Mutating a Minibinder Against the Ribonuclease P Protein Component

The target is the ribonuclease P protein component.

Target sequence: MLAARNRLRTATDFSITVRSGVRNGRRNVVLYAAAIAADEPSRIGFIVSKSVGNAVVRNLVKRRLREAAAASLSEHATGLAIVVRALPASASASWDQLLADYNAALETTQNRLAGRPPRPAAKGSAGTTREGTTRA

Starting binder sequence: GDKLYSFFDDAETAKDLIDGLGSFIEYVEETRDEKYLPFYDIAKYYYSEFSKELSKAKKKGDEDDEDLLYDDFLWAIIQMMEAFDALYGDDD

The predicted pose of the binder on its target:
Amino acid sequence: MLAARNRLRTATDFSITVRSGVRNGRRNVVLYAAAIAADEPSRIGFIVSKSVGNAVVRNLVKRRLREAAAASLSEHATGLAIVVRALPASASASWDQLLADYNAALETTQNRLAGRPPRPAAKGSAGTTREGTTRA
Amino acid sequence: GDKLYSFFDDAETAKDLIDGLGSFIEYVEETRDEKYLPFYDIAKYYYSEFSKELSKAKKKGDEDDEDLLYDDFLWAIIQMMEAFDALYGDDD
């Protein structure tokens, strides 16, 4: 089970990650990843909707994805917000297939996030437009 | 900073999602904010349907897991938020 500090918890955090993240779709999952502060614990959330199956199947798929995500934290302990959405095919996927899809999607999103040249993201946005809203 | 997102800032349970929808609906009814008016009917529909689902799940317990309802409600609400961003917020 993922530790509480590594759980994405609120609907707004899920939505921001899905909207702003880099996404990669595989047969069994879609994974969205967004960068957060490098010293913040990574947080991972899951969406396993009715399209996957009945409650027994959905709980099994969700438990397996939590396990895959927990394992991935050994190499991704900080700096990421991740949403993993199960697709209908995950209902009949083996553990090995589900794990392979999770890891492949994570690697692809990480390569896209890391492949960008450093940007002075703090330069304009930190000092100007949004300064007042973060103090509260 | 759009108002729609603020109704869900602390939503961690299926009930919280329903309550956030309720607050959004009240906001639109009180202000008649035209930015959110296109989402008023769908929010009312979700509020009604999700309330029924949660009530049913509480009566049965073992088949209808509140965590699973959270996933269903959350995905619907995320799609509503993305539609709002597509109309008004976007090209971020």

All structures and effects on binding described here are computational predictions, not experimental measurements.

The first step, E63D/D72I in binder helix 4, renders the binder far less sticky toward the target in the prediction. Binder E63 has no stable contact, but D72 forms a salt bridge with target R58 and a hydrogen bond to the backbone of target K50. Isoleucine can form neither, which may explain why the variant cannot be placed reliably on the target, although E63D could contribute. The starting design stays.

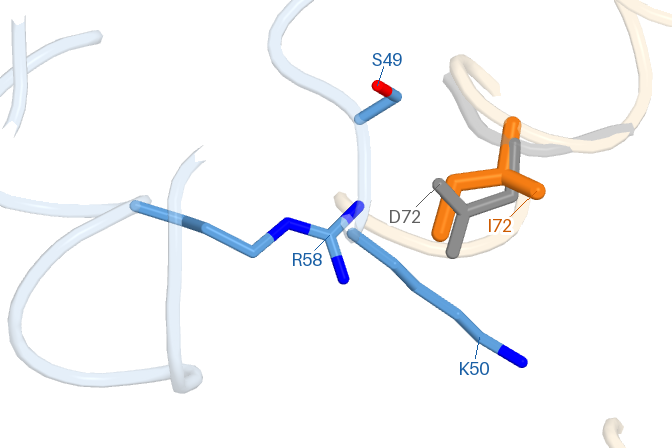
D72I is overlaid on the earlier design's pose near target S49, K50 and R58, with the old side chain gray, the new one orange and target residues blue. Dashes in these pictures mark polar contacts in a single prediction; the discussion ignores those that don't recur across predictions.

Following E12D/D71S, the binder is predicted to bind far less tightly, so both mutations are dropped. The shortened loop residue, D12, keeps its salt bridge to target R9 but no longer rests against it. In helix 4, S71 keeps a hydrogen bond to the backbone of target V48 but loses the salt bridge to K62 and the packing against I47 and V48. Either mutation could be responsible.

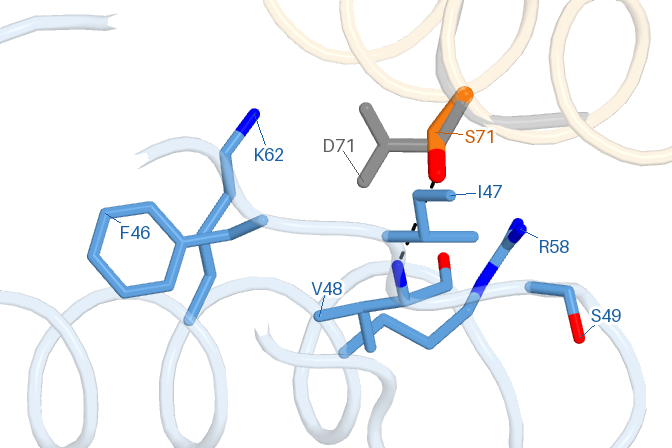
D71S is shown with target I47, V48 and K62.

The L68N/Y70W variant, set against the starting design, is a stronger predicted binder. In helix 4, N68 gives up leucine's packing against target A55 and N59, stays in contact with R58, and adds hydrogen bonds to N59 and K62. Binder W70 trades tyrosine's hydrogen bonds to the target backbone for packing against target T10, A11 and F14. An amide among polar neighbors and a broader ring may both help, and this becomes the best design so far.

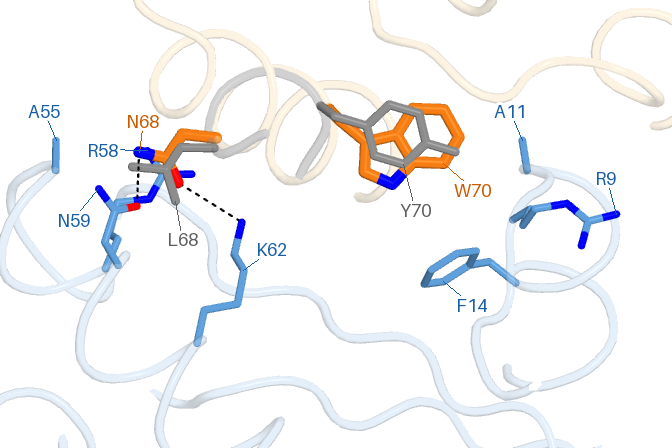
L68N/Y70W is shown with target A11, F14, R58, N59 and K62.

With E66Q in place, the binder is expected to bind about as before. Neither side chain at this helix 4 position makes a lasting contact with the target, so the charge probably matters little. E66 is retained.

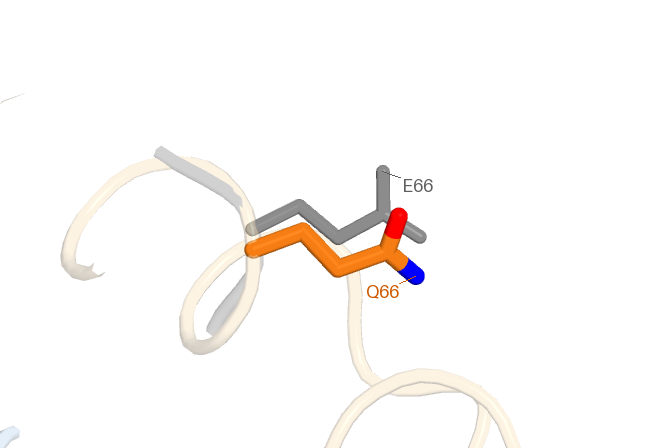
E66Q is shown with no target residue close enough to draw.

D71L is predicted to make binding far looser than in the best design so far, and is rejected. Leucine is similar in size to aspartate but cannot pair with target K62 or hydrogen-bond to the backbone of V48, and no dependable bound arrangement emerges. This single mutation suggests that position 71 needs its polar chemistry, even beside the target's nonpolar I47 and V48.

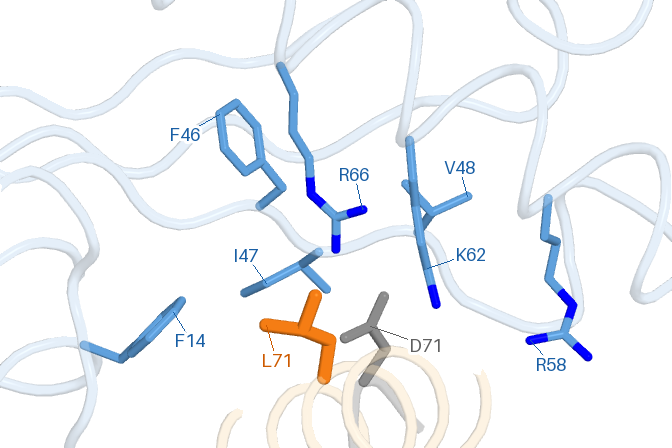
D71L is shown with target I47, V48, R58 and K62.

The verdict on D72Q/M81Q is greatly reduced predicted binding, and the pair is discarded. Glutamine lacks the charge with which binder D72 pairs with target R58, and farther along helix 4 it replaces a methionine lying against target S15. The variant's placement is uncertain, so its contacts cannot be read. Loss of D72 is a plausible cause shared with the first step, but neither step isolates it.

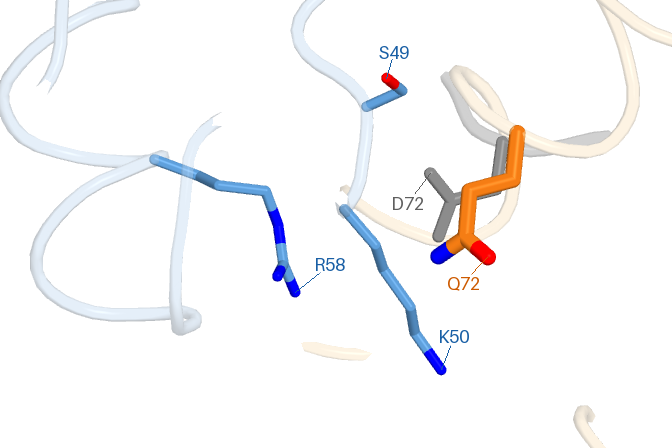
D72Q is shown with target S49, K50 and R58.

D2I/N68G leaves the modelled binder far less sticky and is set aside. Binder loop position 2 has no settled contact before or after. G68, however, loses the hydrogen bonds to target N59 and K62 and only grazes R58, while binder D72 loses its salt bridge to R58. Removing the amide probably unsettles this polar network, and glycine may also weaken the helix.

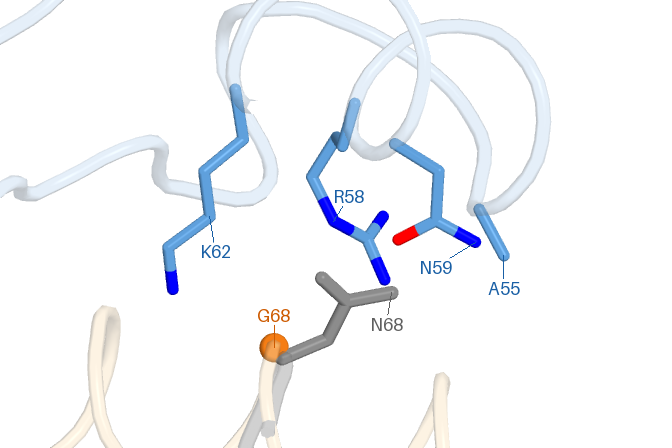
N68G is shown with target A55, R58, N59 and K62.

After D64T, the binder is expected to bind about as tightly as the best design so far. D64, in helix 4, rests against target N59, whereas threonine hardly reaches it. That contact appears to be worth little, and D64 stays.

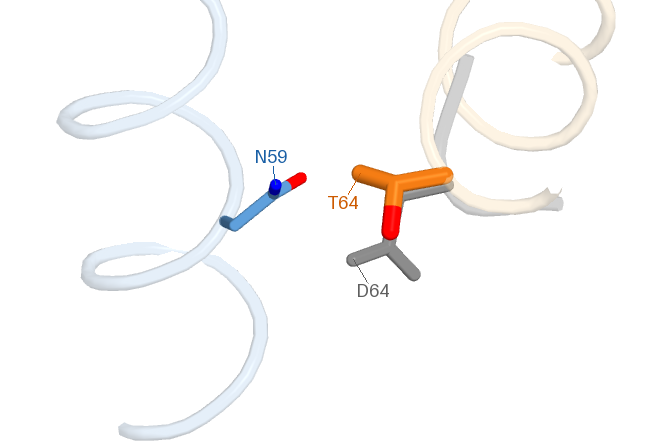
D64T is shown beside target N59.

Compared with the best design so far, A11I/D64E is a much weaker predicted binder and is not kept. E64 gains a hydrogen bond to target N59, but binder loop residue 11 loses its backbone hydrogen bond with the backbone of target A11, and binder L74 leaves target I47. The branched isoleucine may prevent the close approach that backbone pairing requires.

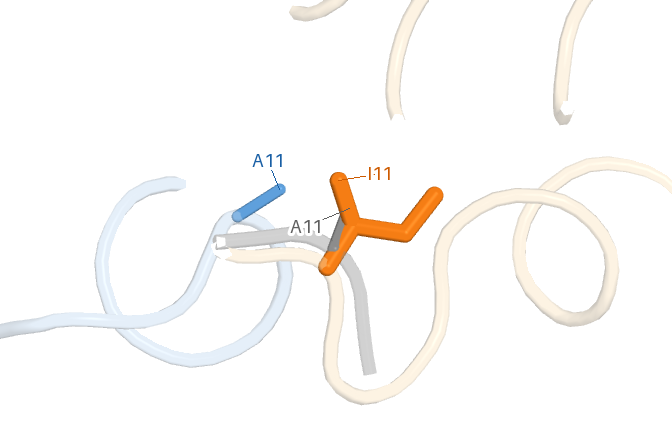
Binder mutation A11I is shown beside target A11.

Once D71A/L74V is introduced, the binder is predicted to bind far more loosely. A71 still touches target I47 but loses the bonds to V48 and K62, while the shorter V74, a helical turn away, no longer reaches target F14. New packing between binder D72 and target S49 evidently does not compensate. The result fits a need for D71, though L74V may share the blame, and neither is kept.

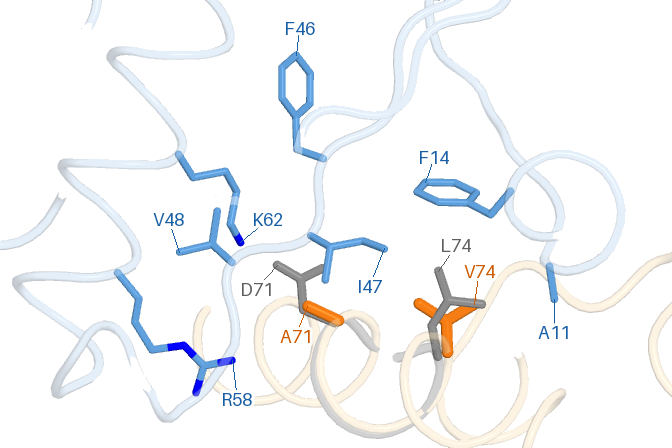
D71A/L74V is shown with target A11, F14, I47, V48 and K62.

With L74N/I78L, computed binding is looser than in the best design so far. In helix 4, L74 lies against target A11, F14 and I47, whereas polar N74 merely brushes A11 and F14. Binder L78 retains contact with target F14 and S15 but loses V18. Poorer coverage of this largely nonpolar patch is the likely cost, so L74 and I78 remain.

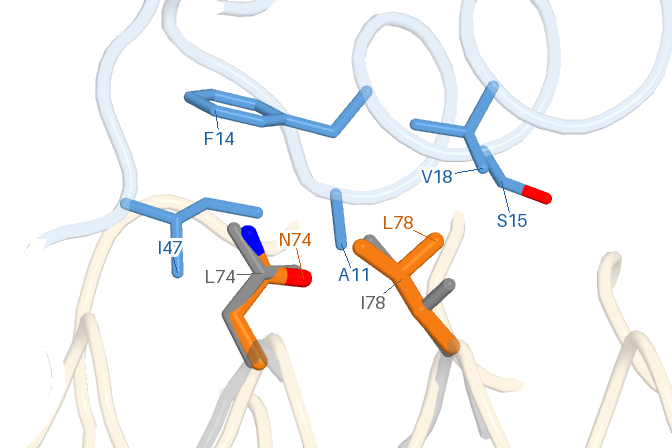
L74N/I78L is shown with target A11, F14, S15, V18 and I47.

For M81E, the verdict is improved predicted binding. Where methionine simply lies against target S15, glutamate forms a hydrogen bond to it. A carboxylate is a good partner for a serine hydroxyl, and its charge may also suit this arginine-rich target. E81 joins the best design so far.

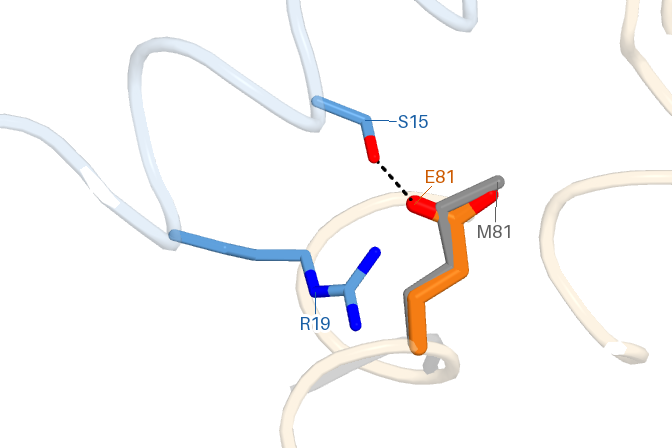
M81E is shown with target S15 and R19.

A11M/E82K makes the binder far less sticky in the prediction and is rejected. Binder M11 preserves the backbone hydrogen bond with target A11, and K82 in helix 4 loses only glutamate's faint contact with target V18 and R19. The contacts do not explain so large a drop, though bulk in the loop or a positive charge near R19 could contribute.

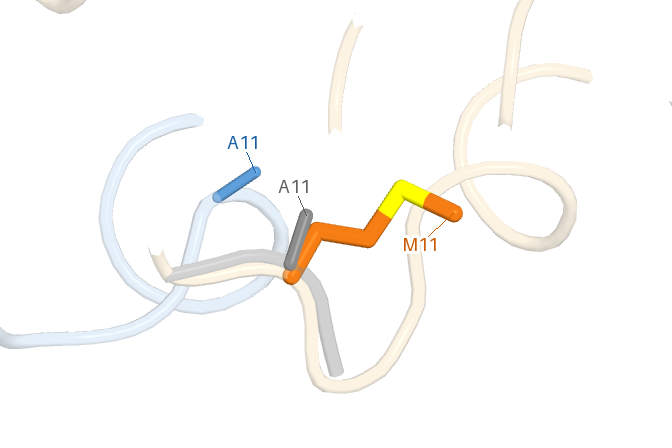
Binder mutation A11M is shown beside target A11.

Following Y5M/E82L, the binder is predicted to bind more tightly. In helix 1, Y5 only skims target T12 and R19, whereas the flexible M5 settles against target A11 and S15. Binder L82 now lies against target R19, and binder E81 exchanges its hydrogen bond to S15 for packing and a salt bridge with R19. The gain may come from either site, and both mutations are carried forward.

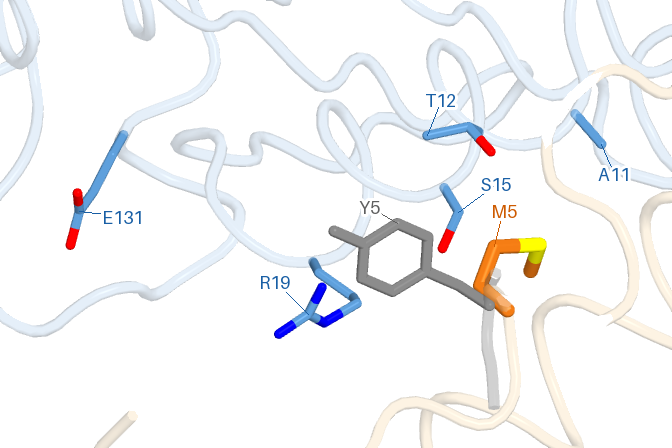
Y5M is shown with target A11, T12, S15 and R19.

The Y45K variant, set against the best design so far, is a roughly equivalent predicted binder. Position 45 lies in helix 3 and holds no regular contact with the target as either residue, which probably explains the tolerance. Y45 stays.

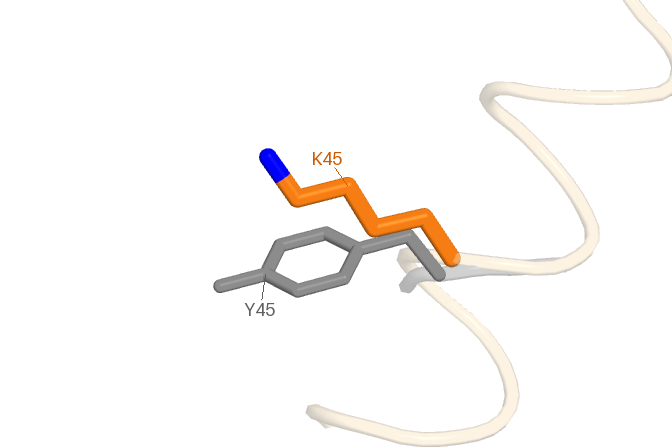
Y45K is shown with no target residue near enough to draw.

With M5P/D9K in place, the binder is expected to bind much as before. P5 loses methionine's packing, and K9 in the loop loses aspartate's hydrogen bond to target T12. Elsewhere, binder W70 leaves target T10, binder E81 switches from target R19 back to S15, and binder L74 gains contact with target I47. These shifts may offset one another, and the pair is not adopted.

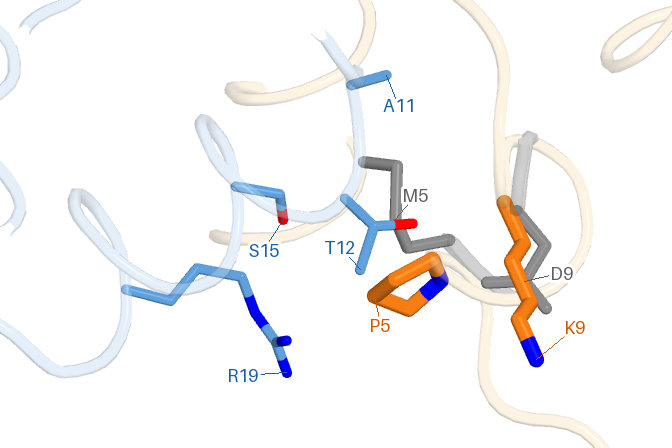
M5P/D9K is shown with target A11, T12, S15 and R19.

A11W/D85Q gives far looser computed binding than the best design so far and is dropped. Binder W11 loses the backbone pairing with target A11, and binder W70 loses its packing against target T10 and A11, suggesting crowding. In helix 4, Q85 touches target R19 but cannot preserve aspartate's salt bridge to it. Both mutations may be costly.

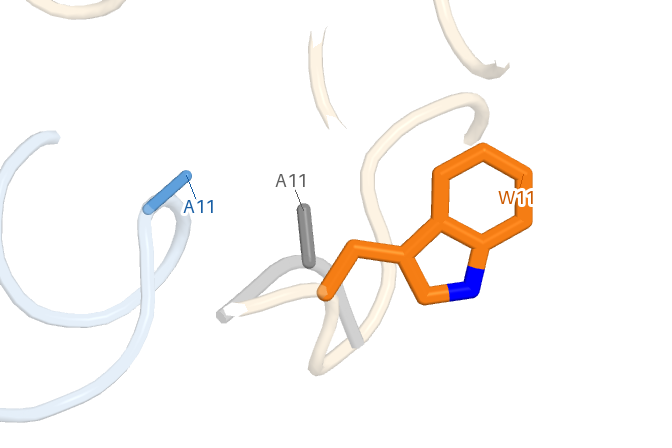
Binder mutation A11W is shown beside target A11.

The verdict on A11Y/W75F is sharply reduced predicted binding, so neither is retained. Tyrosine again adds bulk to the binder loop, while phenylalanine shrinks the helix 4 ring that rests against target I47 and R85. The variant has no trustworthy placement on the target, and the two effects cannot be separated.

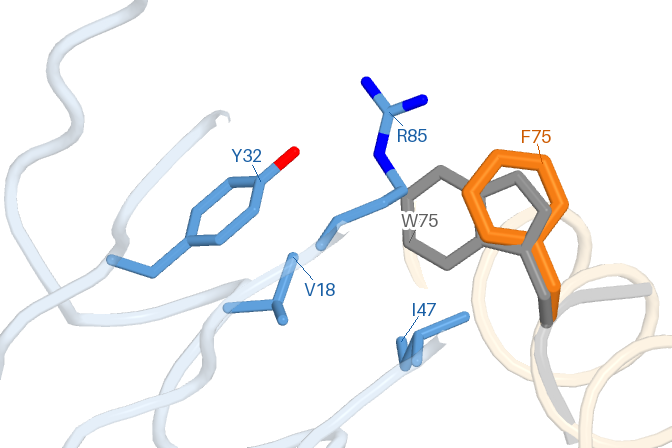
W75F is shown with target V18, Y32, I47 and R85.

D64E alone leaves the modelled binder about as sticky as before and is not adopted. The longer side chain packs against and hydrogen-bonds to target N59, which D64 scarcely reaches in this design, so an added hydrogen bond need not bring a gain. The result also points to A11I as the harmful part of A11I/D64E, although the surrounding design has since changed.

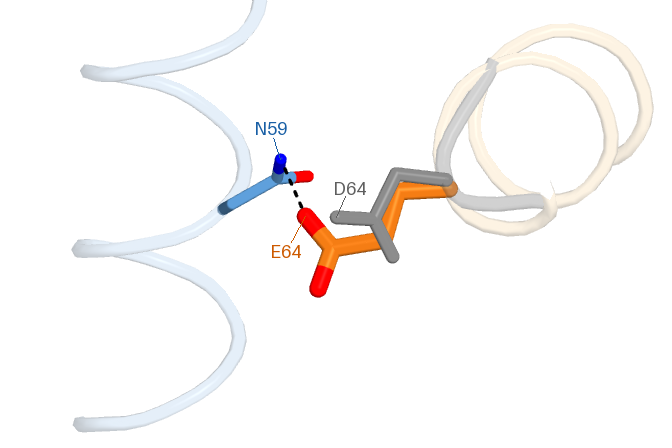
D64E is shown beside target N59.

The best design overall carries Y5M/L68N/Y70W/M81E/E82L. It is predicted to bind far better than the start, with a confidently modelled interface.

Final binder sequence: GDKLMSFFDDAETAKDLIDGLGSFIEYVEETRDEKYLPFYDIAKYYYSEFSKELSKAKKKGDEDDEDNLWDDFLWAIIQMELAFDALYGDDD

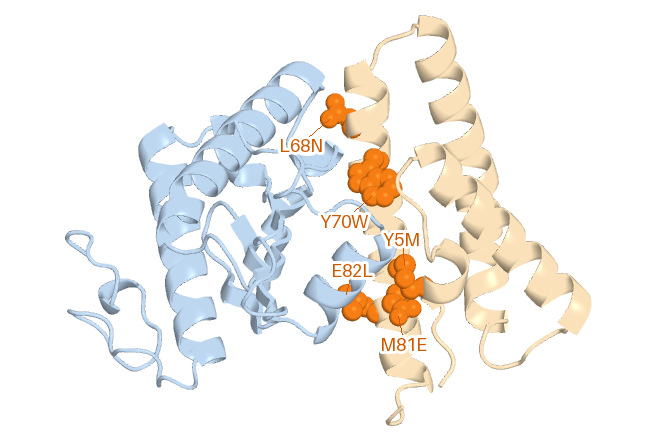
The final complex is shown with the target pale blue, the binder pale orange and side chains that differ from the start as orange spheres.

The predictions favor a binder whose helix 4 combines acidic and nonpolar side chains. The clearest preference is for aspartate at 71, meeting target K62 and the backbone of V48. Paired mutations also support aspartate at 72 and asparagine at 68, both beside target R58. Binder W70, L74 and I78 supply hydrophobic bulk around target F14, while binder W75 covers target I47 and R85. Near target R19, the favored design has acids at 81 and 85 and leucine at 82. Outside this helix, it places a flexible methionine at 5 against target A11 and S15, and keeps a small alanine at 11, where the two backbones pair.

The predictions argue against removing the charge at binder position 71. With less certainty, because these mutations come in pairs, they also argue against neutralizing 72, putting glycine at 68, making 74 smaller or polar, or enlarging 11. The mutations tried alone at binder positions 45, 64 and 66 make little predicted difference.